# Reading a Nanobody Interface, One Design at a Time

The target is a CBM-cenC domain-containing protein from Mesorhizobium sp.; domains of this family often bind carbohydrates. The binder is a nanobody of 113 residues, and both chains are numbered sequentially from their first residue.

Target sequence: MRAALRTVLFSRGFGPELITNGTFDTDLTGWTDSDTGTGESTWSAGAMRLVGVDASNRARRSQVKTLVSGRTYRITFDYVASSGAASIAVGTAVGSASMVSISGPLGIGFFVASQTSVTITAMTGSGGGDVTFDNITLKEQL

Starting nanobody: QVQLQESGGGLVQAGGSLRLSCAASGNTRGLRIMGWYRQAPGKEREFVAAITIRGLTAYADSVKGRFTISRDNAKNTVYLQMNSLKPEDTAVYYCASGSGLYWGQGTQVTVSS

A model of the two together, with the target as the first chain:
């Protein structure tokens, strides 16, 4: 009884993890450096740290995923800003937020993939920021 | 499911010190960035301090130099050492995960002049 009910409830959950290196245990492998100007994206103490100054000087890291157009996905992440702000943007290219942009206070968002090639960008805001991300996940909502 | 429980709050005179603790239980594997927030009566909840799994820290400007966040990963516990306390530090202090999805119930800190 409980096993069958638990299976039904959790099988409506989510597919497998789709992010490459979302916990940053040793480095930022899998996350392309797309910093602009004086923006700095670095590995720091088991996390991804983004330091940006303004709209022309952004820290940015991105990952391209092949998804199924028309399906719904959930992205989650840990996030702390010592100053300013940053977001996770999901779209058609580096920095594009055409599918979703999540800047908090909750590190969770949903989107429908509008095409198969989807770019996930962590980036500092136009006003700059010193922000740390960890535990970034992407899963299909089943 | 994760539960966060704060402790160590209380009444203290200005200039004094308190140490808050946040014990995490349940499925704690996803608790990588942890933080402290506070809310004074009639005000919005505000960020105080945060720490990554390997010890990188961040602080609100209002507490830099006075507060220190630390963690003991073996105990799944995060600490906030609060020194040189001021009446404006009076608030309910909350422990939270970096995603903002998990929050403790809060512990009251009252700083008298």
């Amino acid at each position: 009884m409980r096993a069958a009910l638990r299976t039904v409830l959790f099988s409506r959950g989510f597919g497998p993890e789709l992010i490459t290196n979302g916990t940053f245990d040793t480095d930022l492998t899998g996350w392309t450096d797309s910093d602009t100007g004086t923006g700095e994206s670095t590995w720091s103490a088991g996390a991804m740290r983004l330091v940006g100054v303004d709209a022309s000087n952004r820290a940015r890291r991105s990952q391209v995923k092949t998804l199924v157009s028309g399906r719904t996905y959930r992205i989650t992440f840990d996030y702390v800003a010592s100053s300013g702000a940053a977001s996770i943007a999901v779209g058609t290219a580096v920095g594009s937020a055409s599918m979703v942009s999540i800047s908090g206070p909750l590190g969770i968002g949903f989107f429908v993939a509008s095409q198969t090639s989807v770019t996930i960008t962590a980036m500092t805001g136009s006003g700059g920021g010193d922000v740390t991300f960890d535990n970034i996940t992407l899963k299909e909502q089943l | 499911q994760v539960q966060l429980q704060e402790s160590g709050g209380g009444l203290v005179q200005a200039g004094g010190s308190l140490r808050l603790s946040c014990a995490a239980s349940g499925n704690t594997r996803g608790l990588r960035i942890m933080g402290w927030y506070r809310q004074a009566p009639g005000k919005e909840r505000e960020f105080v301090a945060a720490i990554t799994i390997r010890g990188l820290t961040a602080y609100a400007d209002s507490v830099k130099g006075r507060f220190t966040i630390s963690r003991d990963n073996a105990k799944n516990t995060v600490y906030l050492q609060m020194n040189s306390l001021k009446p404006e530090d009076t608030a309910v202090y909350y422990c939270a995960s970096g995603s903002g999805l998990y929050w403790g119930q809060g512990t009251q800190v009252t700083v008298s002049s």

The site on the target is a strand surface edged by loops. Its strands offer nonpolar side chains such as A47, V80 and I108, alongside charged ones: D78 and D134 are acidic, R74 and K139 basic. The loops add D25, the small pair A45 and G46, and the P105 to G107 stretch. The nanobody reaches this surface with all three of its variable loops, CDR1, CDR2 and CDR3.

All structures and outcomes here are computed by a structure prediction model; none has been measured in an experiment. Each design is compared with the parent sequence, meaning the best design so far.

## 1. G30R + L101E

Q: In CDR1, G30 makes a backbone H-bond to the target's N135. In CDR3, L101 packs against the target's L106. What happens when both become charged, one basic and one acidic?

A: The design is predicted to be deleterious, so the parent sequence stays. R30 sits near the target's R74 and K139, which carry the same charge, and E101 finds no steady partner. Repulsion around R30 may contribute, but the pair cannot be separated here.

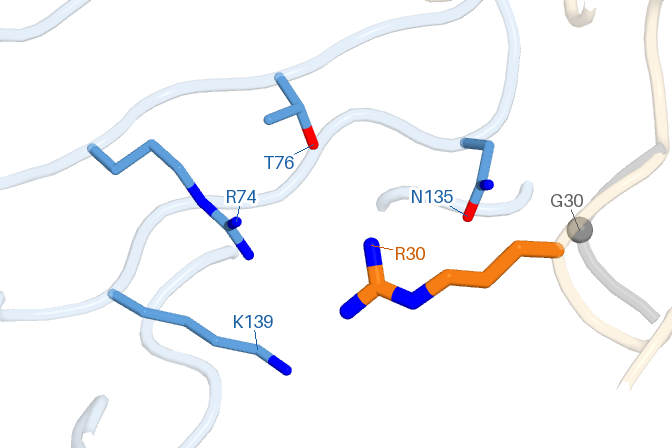
Close-up of G30R, with the old side chain in gray, the new one in orange and the target's R74, T76, N135 and K139 in blue. These views use one predicted model apiece and draw its polar contacts as dashes; the text counts only contacts that most of the models share.

## 2. S99D

Q: S99, in CDR3, pairs backbone to backbone with the target's G107. The mutation leaves a backbone in place but adds a larger, negatively charged side chain. Does the pairing tolerate it?

A: This design scores far below the parent sequence, which is kept. The model no longer settles on a dependable placement for the nanobody. A likely reason is size: there may be little room beside G107 for more than a small side chain.

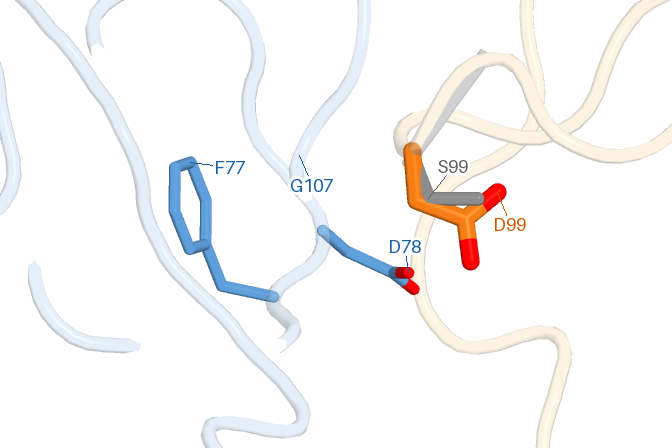
Close-up of S99D, laid onto the earlier design's pose, with the target's F77, D78 and G107.

## 3. G30Q + T52G + G98Y

Q: G30 holds the target's N135 through its backbone, and G98 in CDR3 pairs backbone to backbone with the target's Y79. T52, in CDR2, has only slight contact with the target's A45, A47 and T132. What do a polar side chain at 30, none at 52 and a large ring at 98 do together?

A: Together they are predicted to be strongly deleterious, and the parent sequence is unchanged. The interface is no longer modelled with confidence. Y98 may be too bulky for a place where glycine lies close to a target strand, though three mutations at once leave the cause open.

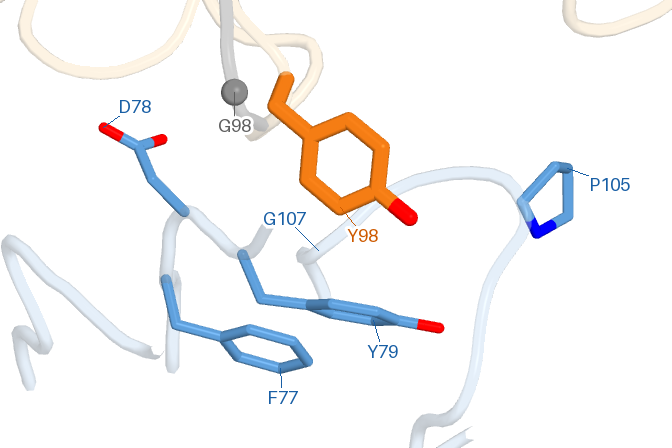
Close-up of G98Y, with the target's F77, D78, Y79, P105 and G107.

## 4. L56E

Q: L56, in CDR2, lightly touches the target's S44, A45, R49 and T132. Glutamate swaps a nonpolar side chain for an acidic one, with a basic target residue nearby. Is that a good trade?

A: No: the design scores below the parent sequence, which carries on. The predicted pose becomes uncertain, so no salt bridge to R49 can be claimed. The spot probably suits a nonpolar side chain better than a charged one.

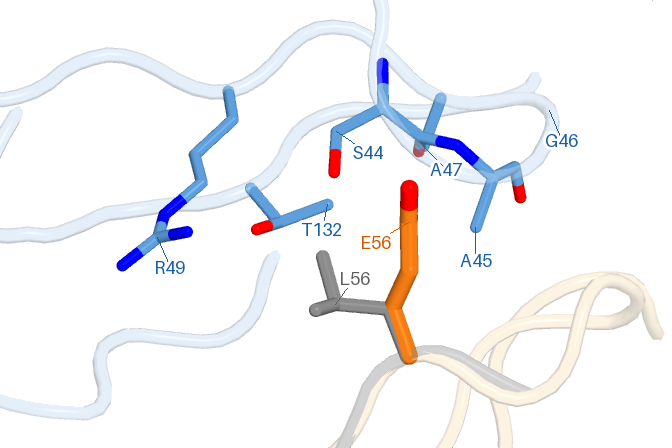
Close-up of L56E, laid onto the earlier design's pose, with the target's S44, A45, G46, A47, R49 and T132.

## 5. R54Y

Q: R54, in CDR2, uses its side chain to H-bond to the backbone of the target's D25, and it packs against A45 and G46. Tyrosine gives up the positive charge for an aromatic ring. Which matters more?

A: The mutation is predicted to be highly beneficial, and this design becomes the parent sequence. Y54 packs against the target's D25, W43, A45 and G46. The flat ring probably covers this small-residue patch more fully than arginine, making up for the lost H-bond.

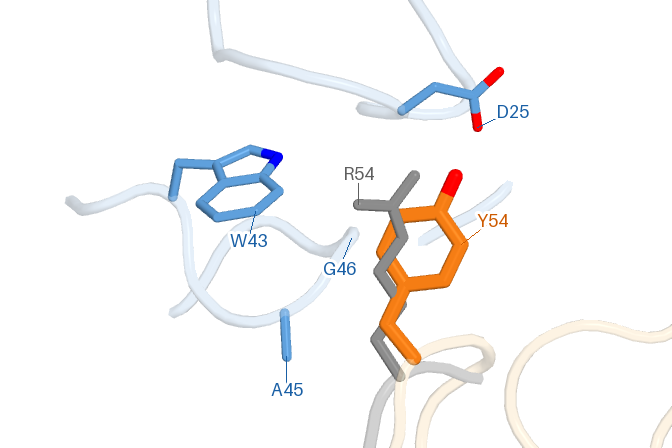
Close-up of R54Y, with the target's D25, W43, A45 and G46.

## 6. R32K + S99K

Q: R32, in CDR1, forms salt bridges with the target's D25 and D134, and its side chain H-bonds to the backbone of T23 and G46. S99 uses its backbone to bond with the target's D78 and G107. Can lysine serve at both positions?

A: The double mutant falls far below the parent sequence, which remains in place. No reliable pose emerges. Position 32 keeps its positive charge, so the long side chain added at 99 is a plausible culprit, but this design does not isolate it.

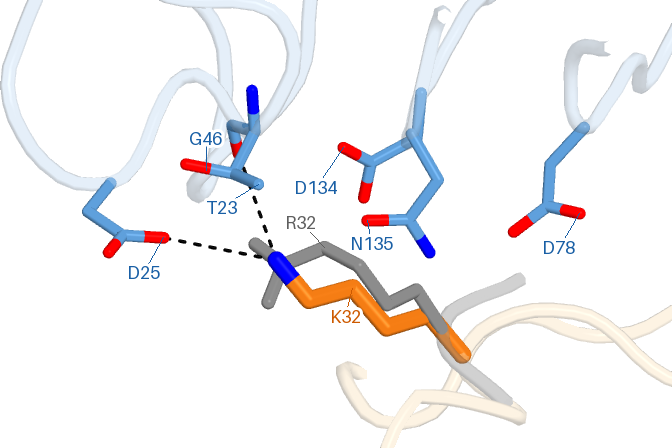
Close-up of R32K, with the target's T23, D25, G46, D78, D134 and N135.

## 7. L56W + G100L

Q: L56 has only light contact with the target's S44, A45 and T132, and G100 in CDR3 is equally loosely placed near P105 and L106. What if both gain larger nonpolar side chains?

A: The pair is predicted to be beneficial and becomes the new parent sequence. W56 packs against the target's R49 and T132, while L100 packs against P105 and L106. Nearby, T52 now meets A47, I53 meets G46, and Y54 pairs with A45 through the backbone. Added nonpolar surface is the likely reason, with credit shared between the mutations.

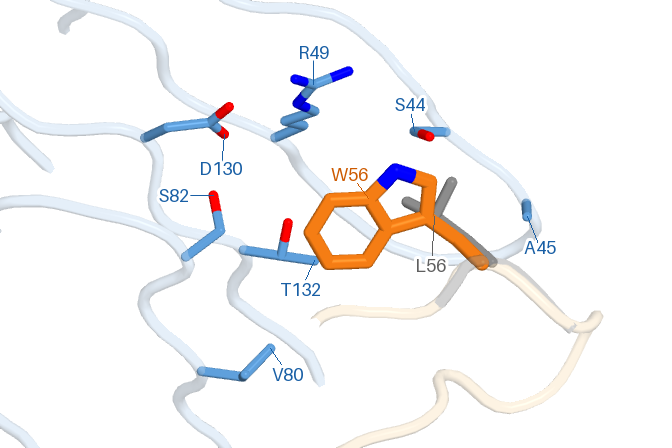
Close-up of L56W, with the target's S44, A45, R49, V80, S82, D130 and T132.

## 8. Y54T

Q: Y54 packs against the target's D25, W43, A45 and G46, and pairs with A45 through its backbone. Threonine is smaller and has no ring. How much does the ring matter?

A: A great deal, by this prediction: the design scores far below the parent sequence, which is retained. Confidence in the pose is lost. Threonine is probably too small to cover the surface that the tyrosine ring covers.

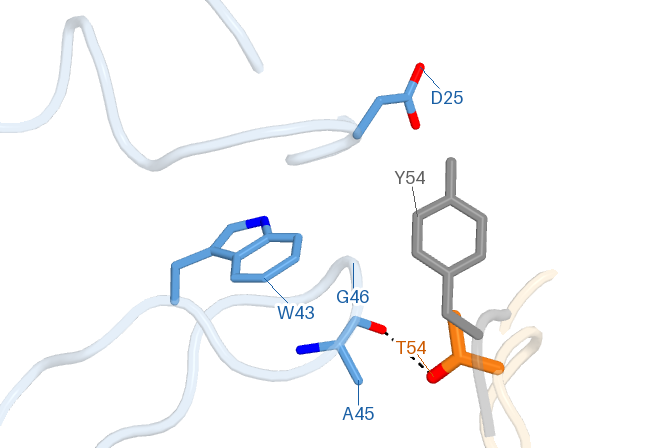
Close-up of Y54T, with the target's D25, W43, A45 and G46.

## 9. R32L + I53T + S99N

Q: R32 bridges the target's D25 and D134, I53 in CDR2 packs against G46, and S99 bonds through its backbone to D78 and G107. Here the charge at 32 disappears, 53 turns polar and 99 grows. What follows?

A: The combination is predicted to be strongly deleterious, leaving the parent sequence as it was. The model finds no trustworthy arrangement. Leucine cannot pair with the target's acids as arginine does, which may explain part of the loss; the shares of the other two are unknown.

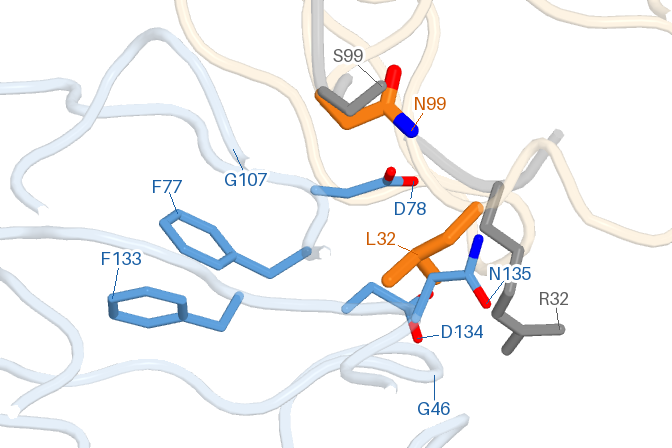
Close-up of R32L and S99N, laid onto the earlier design's pose, with the target's G46, F77, D78, G107, F133, D134 and N135.

## 10. G30R

Q: G30 still makes its backbone H-bond to the target's N135. Arginine has a backbone too, so could it keep that bond while adding a long, charged side chain?

A: On its own, the mutation scores far below the parent sequence, which holds its place. The interface is not confidently modelled, so whether the bond survives cannot be read. The contacts do not explain the size of the loss.

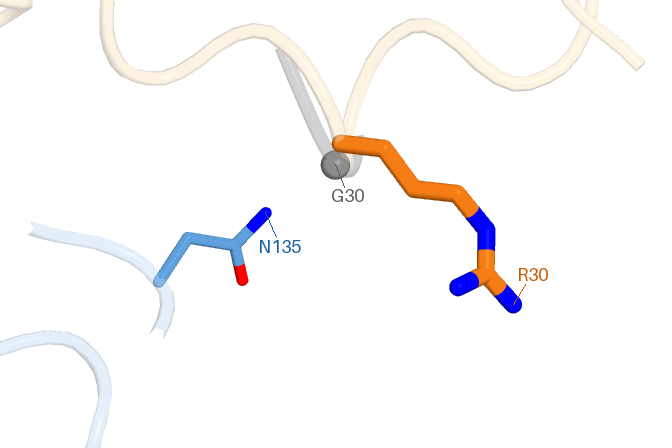
Close-up of G30R, laid onto the earlier design's pose, with the target's N135.

## 11. R32K + T52F + S99G

Q: R32 bridges the target's D25 and D134. T52 packs against A47 and its side chain H-bonds to the backbone of A45, while S99 bonds through its backbone to D78 and G107. What do a shorter basic residue, an aromatic ring and a bare glycine do together?

A: The trio is predicted to be beneficial and becomes the parent sequence. K32 keeps the salt bridge with D25, F52 packs against A45, A47 and T132, and G99 bonds through its backbone to T76 and D78. The whole pose shifts, bringing the nanobody's Y37 against L106 and F47 against P105. The larger nonpolar surface of F52 probably helps, though its share is not isolated.

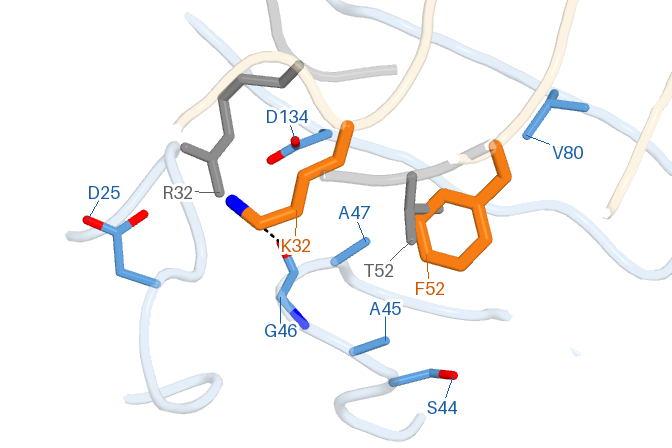
Close-up of R32K and T52F, with the target's D25, S44, A45, G46, A47, V80 and D134.

## 12. G30Y + S97Y + L100Q

Q: G30 holds the target's N135 through its backbone, and S97 in CDR3 has slight contact with D78. L100 packs against L106, G107 and I108, with a backbone H-bond to D78. What do two tyrosines and a polar glutamine change?

A: The design scores far below the parent sequence, which stays. Neither tyrosine finds a steady target contact, and Q100 packs only against P105 in a shifted pose. Putting a polar side chain where leucine met nonpolar surface is a likely cost, though not the only candidate.

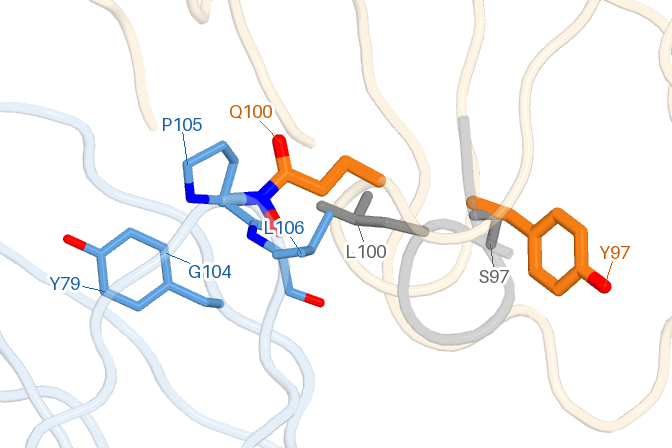
Close-up of L100Q and S97Y, the old binder laid onto the new pose, with the target's Y79, G104, P105 and L106.

## 13. I33M + A50K + S97L + G99Y

Q: I33, in CDR1, packs against six target residues: D78, Y79, V80, T132, F133 and D134. A50 in CDR2 packs against V80, S97 has slight contact with D78, and G99 bonds through its backbone to T76 and D78. Can all four take larger side chains?

A: The prediction is strongly deleterious, so the parent sequence is not replaced. The pose can no longer be trusted. A50K places a charge where alanine met nonpolar V80, a reasonable suspect among four.

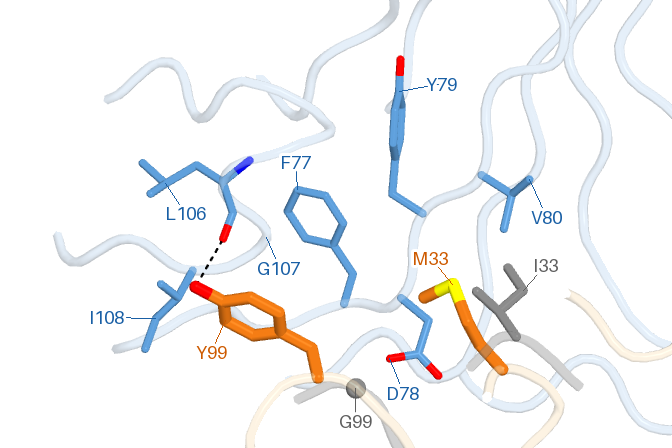
Close-up of I33M and G99Y, with the target's F77, D78, Y79, V80, L106, G107 and I108.

## 14. A50E

Q: A50 packs against the target's V80. Now it changes alone, to a longer, acidic side chain. Does the interface adapt?

A: It shifts, but the design scores far below the parent sequence, which is kept. E50 gains no steady target contact, and elsewhere I33 loses D134, F52 loses A45 and L101 loses T76. A charged, larger side chain probably fits poorly beside V80.

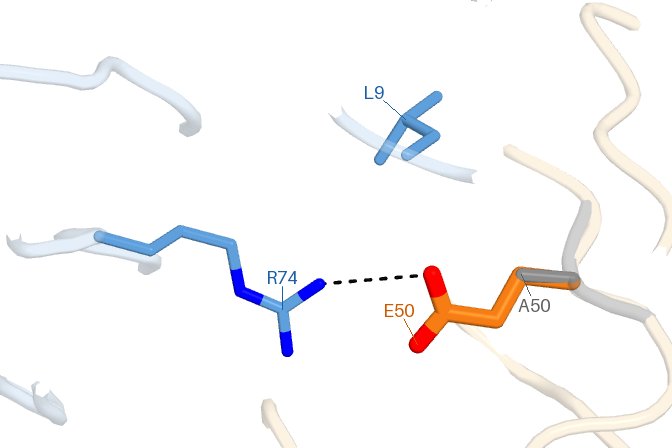
Close-up of A50E, the old binder laid onto the new pose, with the target's L9 and R74.

## 15. F52W + W56Y + A58L + G98K

Q: F52 packs against the target's A45, A47 and T132, and W56 against R49 and S82. A58, in CDR2, lightly touches V80 and A81, while G98 makes a backbone H-bond to D78. What if both aromatics are exchanged and both small residues enlarged?

A: The set is predicted to be strongly deleterious, and the parent sequence continues. No dependable pose remains. Crowding at 58 or 98 is possible, but the four mutations cannot be told apart.

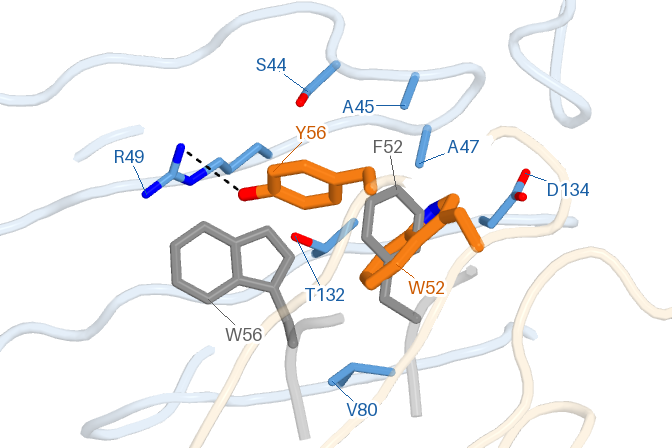
Close-up of F52W and W56Y, with the target's S44, A45, A47, R49, V80, T132 and D134.

## 16. G30R + M34V + W56I + L101E

Q: G30 bonds through its backbone to the target's N135, and M34 in CDR1 has no steady target contact. W56 packs against R49 and S82, and L101 against T76. What does this mixture of charged and nonpolar changes do?

A: The design is predicted to be beneficial and replaces the parent sequence. R30 keeps the backbone H-bond to N135, I56 still packs against S82, and V34 remains without a target contact. E101 forms salt bridges with R74 and K139; this pairing of opposite charges probably helps, but the gain belongs to the group.

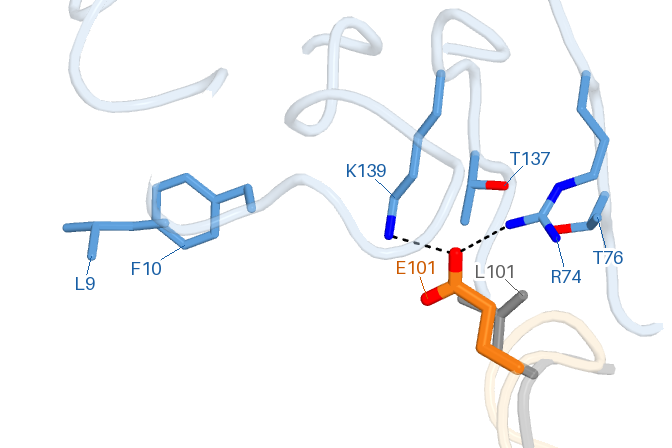
Close-up of L101E, with the target's L9, F10, R74, T76, T137 and K139.

## The best design

The last design is the overall best, and it is predicted to be far better than the starting nanobody.

Final nanobody: QVQLQESGGGLVQAGGSLRLSCAASGNTRRLKIVGWYRQAPGKEREFVAAIFIYGITAYADSVKGRFTISRDNAKNTVYLQMNSLKPEDTAVYYCASGGLEYWGQGTQVTVSS

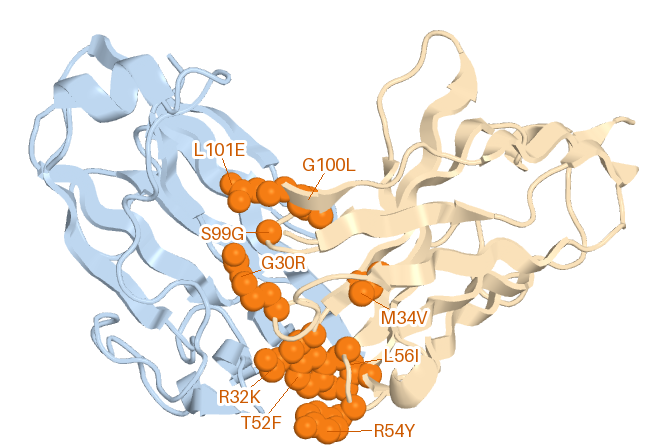
The whole final complex, with the target in pale blue, the binder in pale orange and the side chains that differ from the start as orange spheres.

## What this target wants from a binder

The clearest lesson is at position 54. The predictions favor tyrosine against the target's A45 and G46: arginine to tyrosine is a large gain, and tyrosine to threonine a large loss, each tested alone. Position 50 favors small, nonpolar alanine beside V80; glutamate alone is strongly deleterious, and lysine appears only in a failing group.

Position 99 favors a small residue whose backbone can reach the target strand. Aspartate alone fails, lysine, asparagine and tyrosine appear only in failing groups, and glycine sits in a beneficial one. G98 also bonds through its backbone, and its larger replacements occur only in failing groups.

Other preferences are more tentative. Position 32 seems to want a positive charge facing D25. Positions 52, 56 and 100 lean nonpolar, with phenylalanine, tryptophan or isoleucine, and leucine in beneficial groups; glutamate alone at 56 is deleterious. I33 touches much of the site's center, but its only replacement came in a failing group.

Charge at the edge depends on its surroundings. E101 can pair with R74 and K139, yet with R30 alone it first scored below the parent sequence. R30 by itself is strongly deleterious, but it is accepted in the final combination. The predictions therefore favor aromatic and nonpolar cover over the small-residue patch, small residues where backbones meet, and charges only where an opposite partner is in reach. They advise against bulk at 99 and charge at 50 or 56.